A binder for this site on a DUF309 domain-containing protein from Cyanophyceae has to satisfy a mixed surface. Aromatic and aliphatic side chains lie among carboxylates and amides on the target's helices, so burying the greasy parts risks stranding polar groups without partners.

The target sequence: MDESLPPEFWQGINEFNQGEFYACHDTLEAIWIPSVGPEKQLYQGIIQIAVAIYHLSNQNWRGTVILMGEGLNRLRHYPDEFAELDIGQFREEIAELLEILQNLGAERIADFRWASTADTITNQHQTNDDNGQKVMRPRPIIQKAIPSLEN

The starting design, a 93-residue minibinder: SAYEEFKRALEEFYERMKKRYSDPEIKKLVEEIKKSPEGKEELKRRLREELRKIFDAVMKFLDENPDEVSAEEYLELWDLLWDFYELVHEIIA

Predicted structure:
């Protein structure tokens, strides 16, 4: 089990889920470089999505949508469960985020923000993107695959 | 254009790095360093630091020029960045 996944893989996943996207890219890059197996494109796809979100923090809409699209494309042929991750759910989450950002457009990138704990607690949400309001989304999370219950 | 100048500078740096590590004397030195675990780790650390500098330069350029680069040109810079990563792998391997 541990033989198929280097420890740095899980460090990179944890960094992604903590919003440490530069760190995530750096950690996964180190295992991406020597890898020769089917996981190589998975690493590159996650790296590109992490860097895309890093662009978003700098309000670089164009960099975000280009690289997020490329990263998503690298993940498209993986099974829904791969490397102990729920890749299917992650792809759906990223595709939804990408669609939202594309509809928002470069001129409105400053209206985008991640949902905060305060937003959740107060139950005060600005969810519409058609009226010039803030657009708010939770940060994406890479989840572990849930074992099948069919057997 | 700013993109063409930046890309050319990166391509020239890539070719210089590739030429440097293809030099038989440099190859011999690298192999001597890699004989010890401590030497290999230090070489890896130094080359990784260079990759971070290149990554940071590409990110800075793209952030400062978001509307001046086509989607194809943007991805060409990422492909060049991946070429640097592959070169470092060949050196360390």
């Amino acid at each position: 089990m541990d033989e198929s996944l280097p420890p740095e893989f899980w460090q990179g996943i944890n960094e992604f889920n903590q919003g440490e996207f530069y760190a995530c890219h750096d950690t996964l890059e180190a295992i991406w470089i020597p890898s020769v197996g089917p996981e190589k494109q998975l690493y590159q796809g996650i790296i590109q999505i992490a860097v895309a979100i890093y662009h978003l923090s700098n309000q670089n809409w164009r960099g975000t949508v280009i690289l997020m699209g490329e990263g998503l494309n690298r993940l498209r042929h993986y099974p829904d469960e791969f490397a102990e991750l729920d890749i299917g759910q992650f792809r759906e989450e990223i595709a939804e985020l990408l669609e939202i950002l594309q509809n928002l457009g470069a001129e409105r990138i400053a209206d985008f923000r991640w949902a905060s704990t305060a937003d959740t607690i107060t139950n005060q949400h600005q969810t519409n993107d058609d009226n010039g309001q803030k657009v708010m989304r939770p940060r994406p999370i890479i989840q572990k695959a849930i074992p099948s219950l069919e057997n | 254009s700013a993109y063409e100048e930046f890309k050319r500078a990166l391509e020239e740096f890539y070719e210089r790095m590739k030429k440097r590590y293809s030099d038989p004397e440099i190859k011999k030195l690298v192999e001597e360093i890699k004989k010890s675990p401590e030497g290999k780790e230090e070489l890896k650390r130094r080359l990784r630091e260079e990759l971070r500098k290149i990554f940071d330069a590409v990110m800075k350029f793209l952030d400062e020029n978001p509307d001046e680069v086509s989607a194809e040109e943007y991805l060409e810079l990422w492909d060049l960045l991946w070429d640097f990563y592959e070169l470092v792998h060949e050196i360390i391997a």

All structures and outcomes here are computed, not measured. Mutations are always in the binder, which meets the target through helices 3 and 4, and each round is compared with the baseline, the best design so far.

## Round 1: Position 74

We begin with Tyr74 to Phe, on helix 4. The tyrosine hydrogen-bonds to target His55 and packs against it, Gly63 and Ile66. The mutation is predicted to be detrimental to binding, and the variant cannot be placed reliably. Only a hydroxyl is removed, but that does not establish that its hydrogen bond is essential.

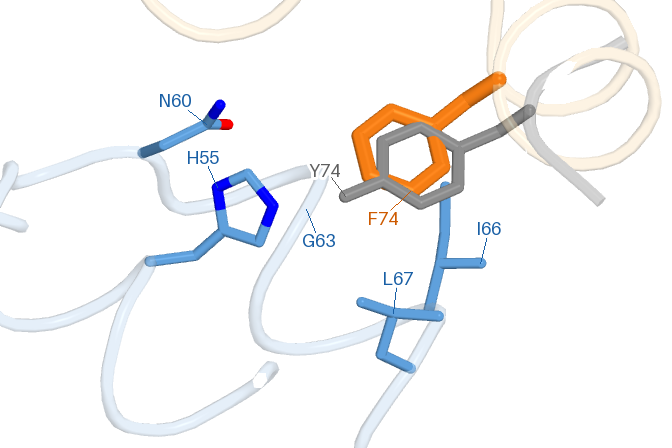
Tyr74 to Phe near target His55, Gly63 and Ile66, with the old side chain gray, the new one orange and target residues blue. These views use one predicted model apiece and draw its polar contacts as dashes; the description keeps to bonds found in a majority of the models.

## Round 2: Positions 62 and 85

Leu62 to Arg comes with Tyr85 to Phe. Leu62, on helix 3, rests on target His55 and makes a backbone hydrogen bond to Asn60. Tyr85, on helix 4, hydrogen-bonds to target Glu29 and lies against it, Trp32 and Ile33. The predicted grip is much looser, with no dependable docking. Either the added charge or the missing hydroxyl could be responsible.

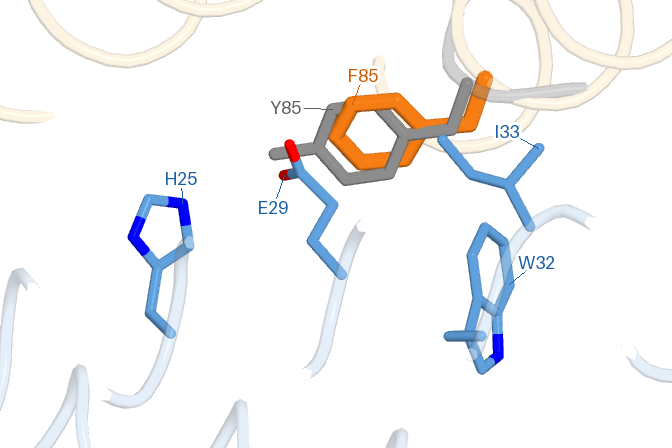
Tyr85 to Phe, overlaid on the baseline pose, near target Glu29, Trp32 and Ile33.

## Round 3: Position 62

Leu62 to Gln replaces the same leucine beside target His55 and Asn60. Carrying it, the binder is greatly improved in predicted binding, and this becomes the baseline. Gln62 packs on target His55 and Gly63, while binder Trp78 gains target Ile47 and Gln48, and binder Glu86 reaches target Trp32. A neutral amide may suit this polar edge and let helix 4 settle differently.

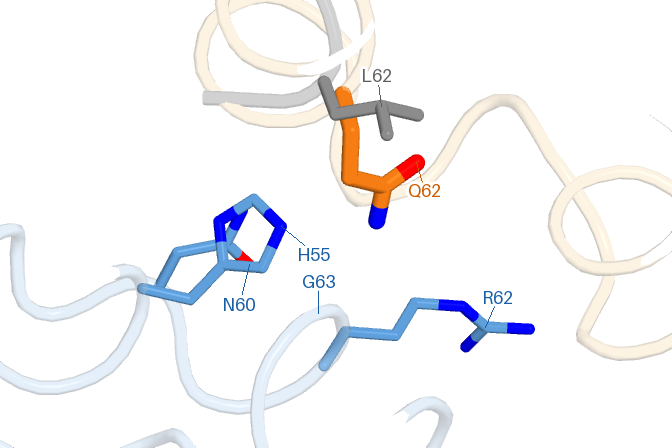
Leu62 to Gln among target His55, Asn60, Arg62 and Gly63.

## Round 4: Positions 67 and 89

Asp67 to Glu is paired with His89 to Gly. Asp67, in a loop, grazes target Arg62. His89, on helix 4, hydrogen-bonds to the backbone of target Ile33 and contacts Ile33 and Pro34. The computed effect is favorable, and both are carried forward. Neither new residue makes much contact, although binder Gln62 trades target His55 for a backbone hydrogen bond to Asn60. The contacts do not explain the gain or assign it to either mutation.

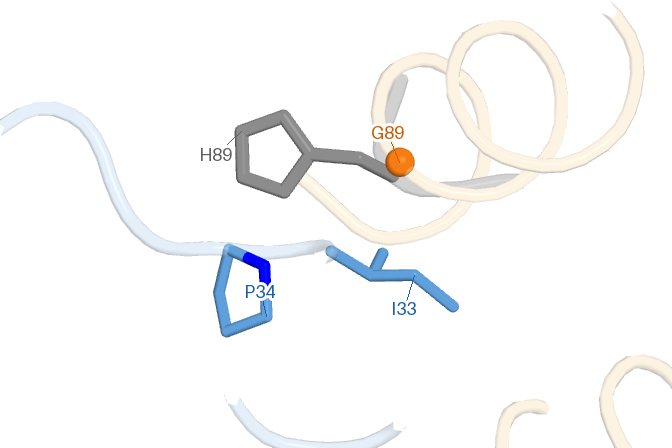
His89 to Gly beside target Ile33 and Pro34.

## Round 5: Position 48

Arg48 to His changes a helix 3 residue that salt-bridges target Asp26, hydrogen-bonds to its backbone and leans on Ala30. This is predicted to be severely detrimental. His48 keeps only target Ala30. Shorter and mostly uncharged, histidine probably cannot serve the carboxylate as arginine does.

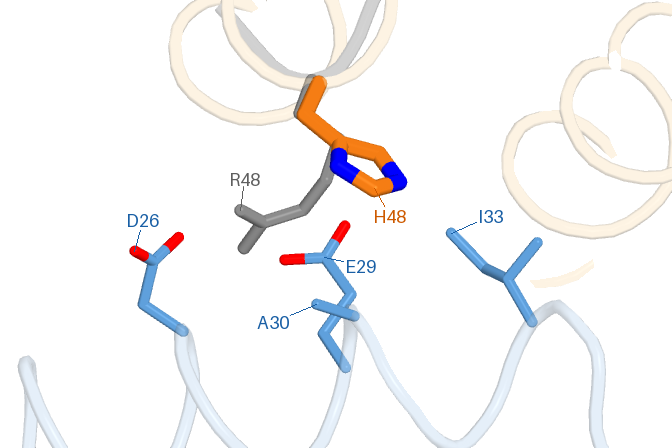
Arg48 to His near target Asp26, Glu29 and Ala30.

## Round 6: Positions 55 and 70

Next are Phe55 to Gly and Ser70 to Leu. Phe55, on helix 3, nestles against target Tyr22, His25 and Val51, while loop residue Ser70 just brushes target Arg62. The modelled grip is far looser, and no convincing complex forms. Removing the ring should leave a cavity and may weaken the helix, though the leucine could contribute too.

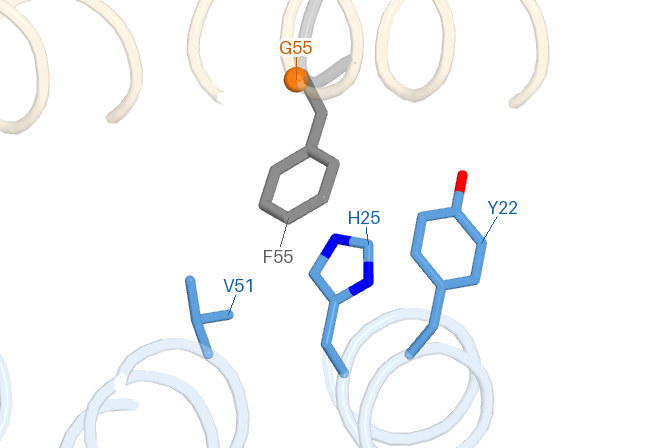
Phe55 to Gly, overlaid on the baseline pose, near target Tyr22, His25 and Val51.

## Round 7: Positions 55 and 85

Phe55 to Gln is combined with Tyr85 to Phe. The phenylalanine covers target Tyr22, His25 and Val51, and the tyrosine hydrogen-bonds to target Glu29 and touches Trp32. With both, the binder is badly impaired in predicted binding, and its placement is uncertain. An amide on a hydrophobic patch and a carboxylate losing its partner are both plausible causes.

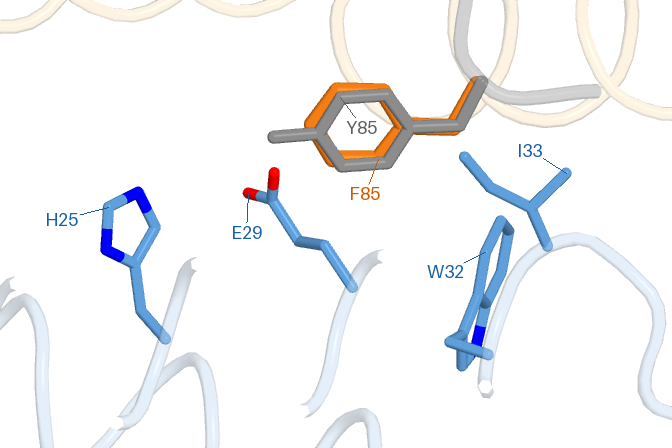
Tyr85 to Phe near target His25, Glu29, Trp32 and Ile33.

## Round 8: Position 55

Phe55 to His alone alters the ring facing target Tyr22, His25 and Val51. The computed effect is strongly unfavorable, again without a trustworthy pose. Since even a smaller, polar aromatic falls short, this patch probably needs a large nonpolar surface, which also fits the glycine and glutamine variants.

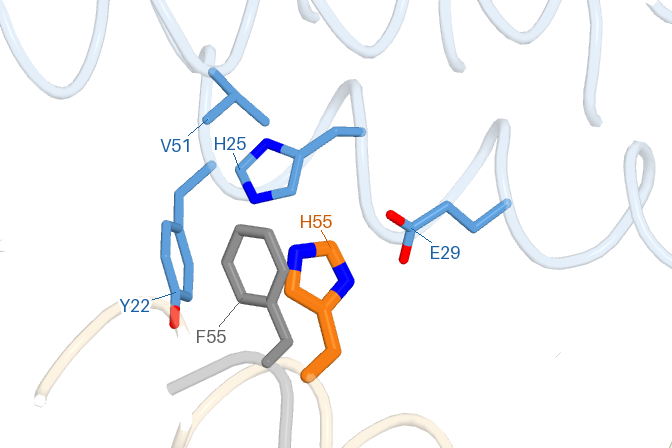
Phe55 to His among target Tyr22, His25, Glu29 and Val51.

## Round 9: Position 85

Tyr85 to Arg replaces the hydrogen-bond donor to target Glu29, which also packs on Trp32. The mutation is predicted to be highly beneficial and joins the baseline. Arg85 still lies against both target residues but now salt-bridges Glu29, and binder Leu51 closes onto that glutamate. Arginine likely offers the carboxylate a charged partner, which phenylalanine cannot, while still covering the indole.

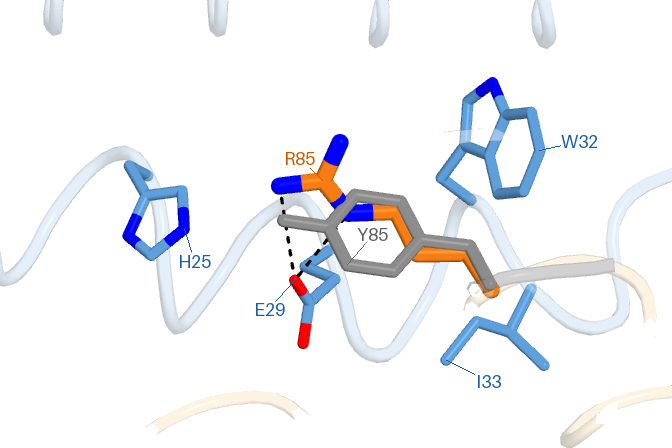
Tyr85 to Arg near target Glu29, Trp32 and Ile33.

## Round 10: Positions 20 and 23

Arg20 to Tyr, on helix 1, accompanies Asp23 to Thr in the following loop. Neither original residue has a lasting target contact. The predicted grip is no tighter or looser, so the baseline stands. The replacements also stay clear of the target, which probably explains the indifference.

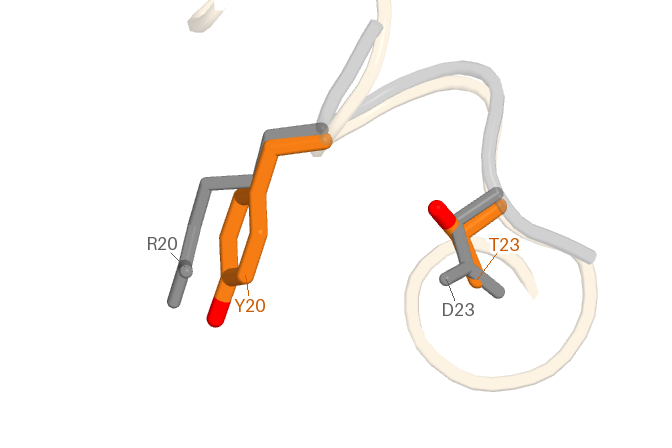
Arg20 to Tyr and Asp23 to Thr, with no target residue close enough to draw.

## Round 11: Position 74

Tyr74 to Val removes the ring that hydrogen-bonds to target His55 and contacts Gly63 and Ile66. The binder is essentially unchanged in predicted binding, and valine is not kept. Val74 packs on target Ile66 and Leu67, while binder Gln62 returns to target His55. The hydrogen bond thus looks dispensable here, perhaps offset by repacking. Why phenylalanine fared worse on the earlier baseline remains unclear.

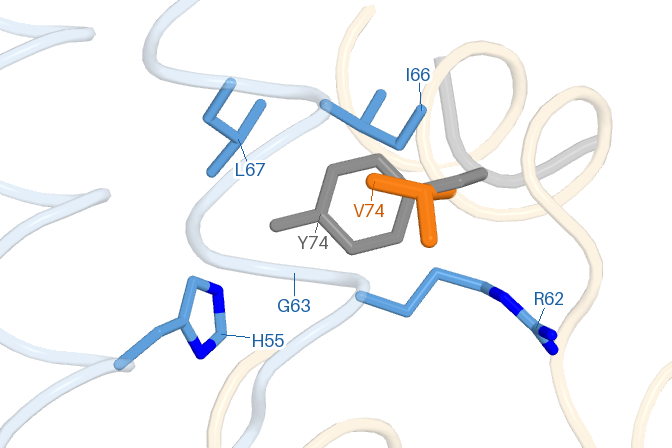
Tyr74 to Val near target His55, Gly63, Ile66 and Leu67.

## Round 12: Positions 51 and 86

Leu51 to Asn comes with Glu86 to Arg. Leu51, on helix 3, rests on target Glu29, and Glu86, on helix 4, on target Trp32. The computed effect is neutral, and neither is retained. Asn51 hardly reaches the glutamate, whereas Arg86 keeps the tryptophan contact despite its reversed charge. Both positions may be tolerant, or their effects may cancel.

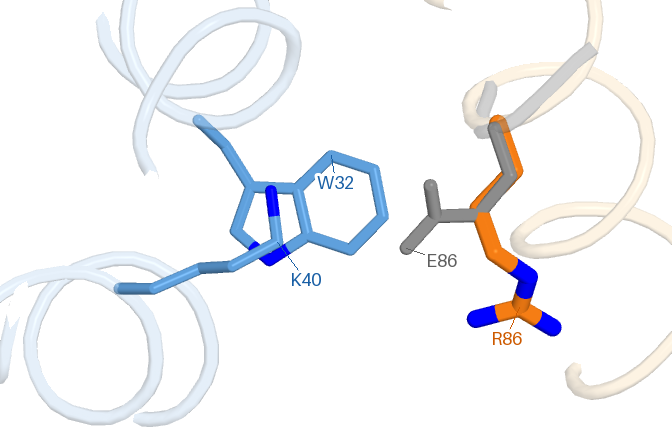
Glu86 to Arg beside target Trp32 and Lys40.

## Round 13: Position 82

Trp82 to His shrinks a helix 4 side chain that spans target Trp32, Gln44, Ile47 and Gln48. This is predicted to be detrimental. His82 holds only target Trp32, and binder Leu51 and Glu86 lose their packing, despite some new contacts elsewhere. The imidazole is probably too small to fill the indole's place.

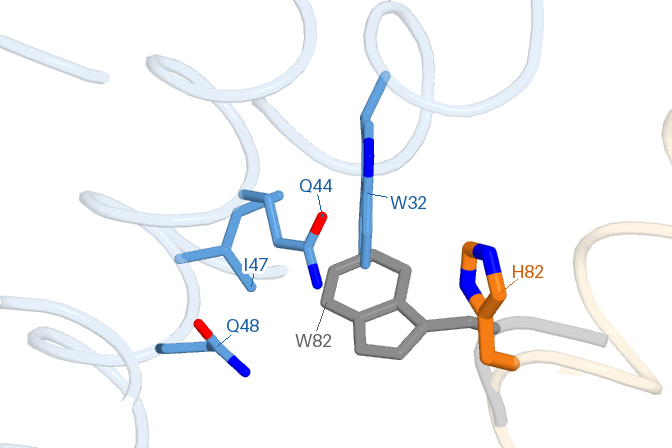
Trp82 to His among target Trp32, Gln44, Ile47 and Gln48.

## Round 14: Position 51

Leu51 to Lys changes the residue lying against target Glu29. The modelled grip is much looser, and no reliable binding arrangement emerges. Asparagine was tolerated in its pair, so losing leucine is an unlikely full explanation. A long cation may instead crowd binder Arg48 and Arg85, which already serve this acidic patch.

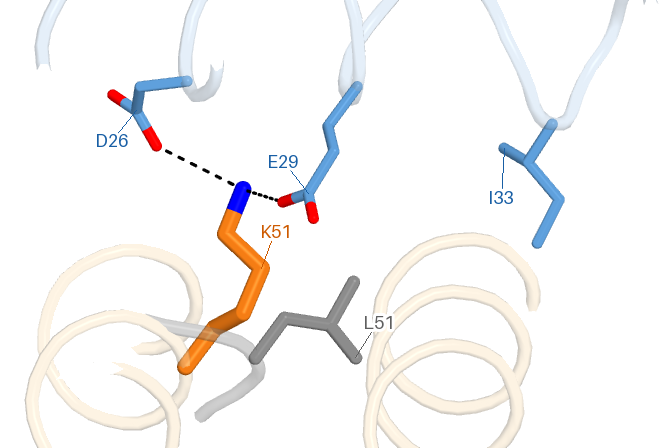
Leu51 to Lys near target Asp26, Glu29 and Ile33.

## Round 15: Position 75

Leu75 to Tyr enlarges a helix 4 residue touching target Ile66 and Glu70. Carrying it, the binder is about the same in predicted binding, so leucine stays. Tyr75 meets the same target residues, suggesting room for a ring but little reward for it.

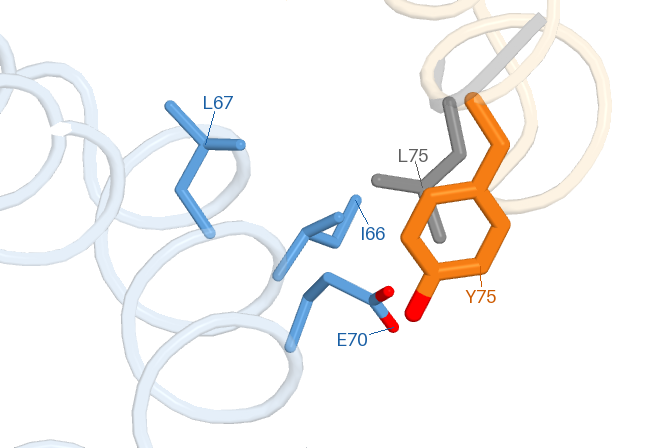
Leu75 to Tyr near target Ile66, Leu67 and Glu70.

## Round 16: Positions 66 and 75

Pro66 to Asp is paired with Leu75 to Arg. The loop proline skims target Asn60 and Arg62, and the leucine contacts target Ile66 and Glu70. The computed effect is neutral, leaving the baseline in place. Asp66 makes a backbone hydrogen bond to target Arg62, and Arg75 salt-bridges target Glu70 but leaves Ile66. Binder Gln62 also loses its bond to target Asn60, so gains and losses may balance.

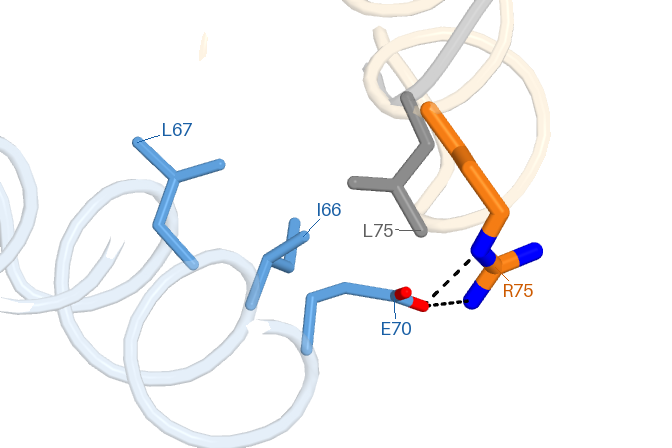
Leu75 to Arg near target Ile66, Leu67 and Glu70.

## What the target wants

The best design is the round 9 baseline, carrying Leu62 to Gln, Asp67 to Glu, His89 to Gly and Tyr85 to Arg. It is confidently modelled and predicted to bind far better than the start.

Its sequence: SAYEEFKRALEEFYERMKKRYSDPEIKKLVEEIKKSPEGKEELKRRLREELRKIFDAVMKFQDENPEEVSAEEYLELWDLLWDFRELVGEIIA

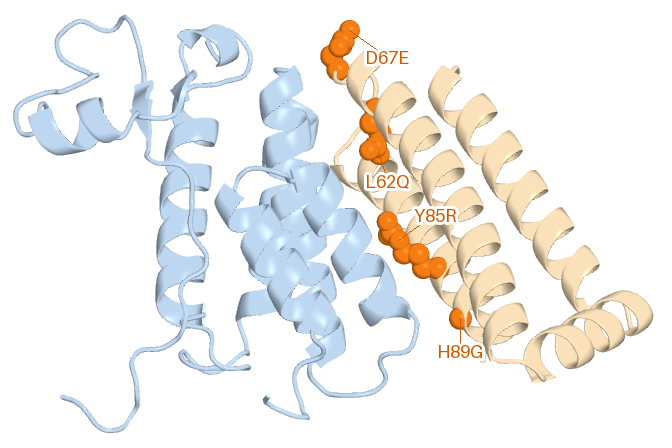
The final complex, with the target pale blue, the binder pale orange and side chains that differ from the start as orange spheres.

The predictions favor arginines at binder positions 48 and 85, facing target Asp26 and Glu29. They also favor large hydrophobic rings, with binder Phe55 against target Tyr22, His25 and Val51, and binder Trp82 between target Trp32 and Ile47. Near target His55 and Asn60, they prefer glutamine to leucine at binder position 62. Binder Arg52, Asp56, Met59, Asp63 and Trp78 also make up the modelled interface, but were never varied.

Binder positions 75 and 86 appear permissive, and 74 accepts valine, although phenylalanine was unfavorable in the starting design. The predictions argue against histidine at 48, 55 or 82, and against lysine at 51, where a positive charge is unwelcome despite the neighboring target carboxylate.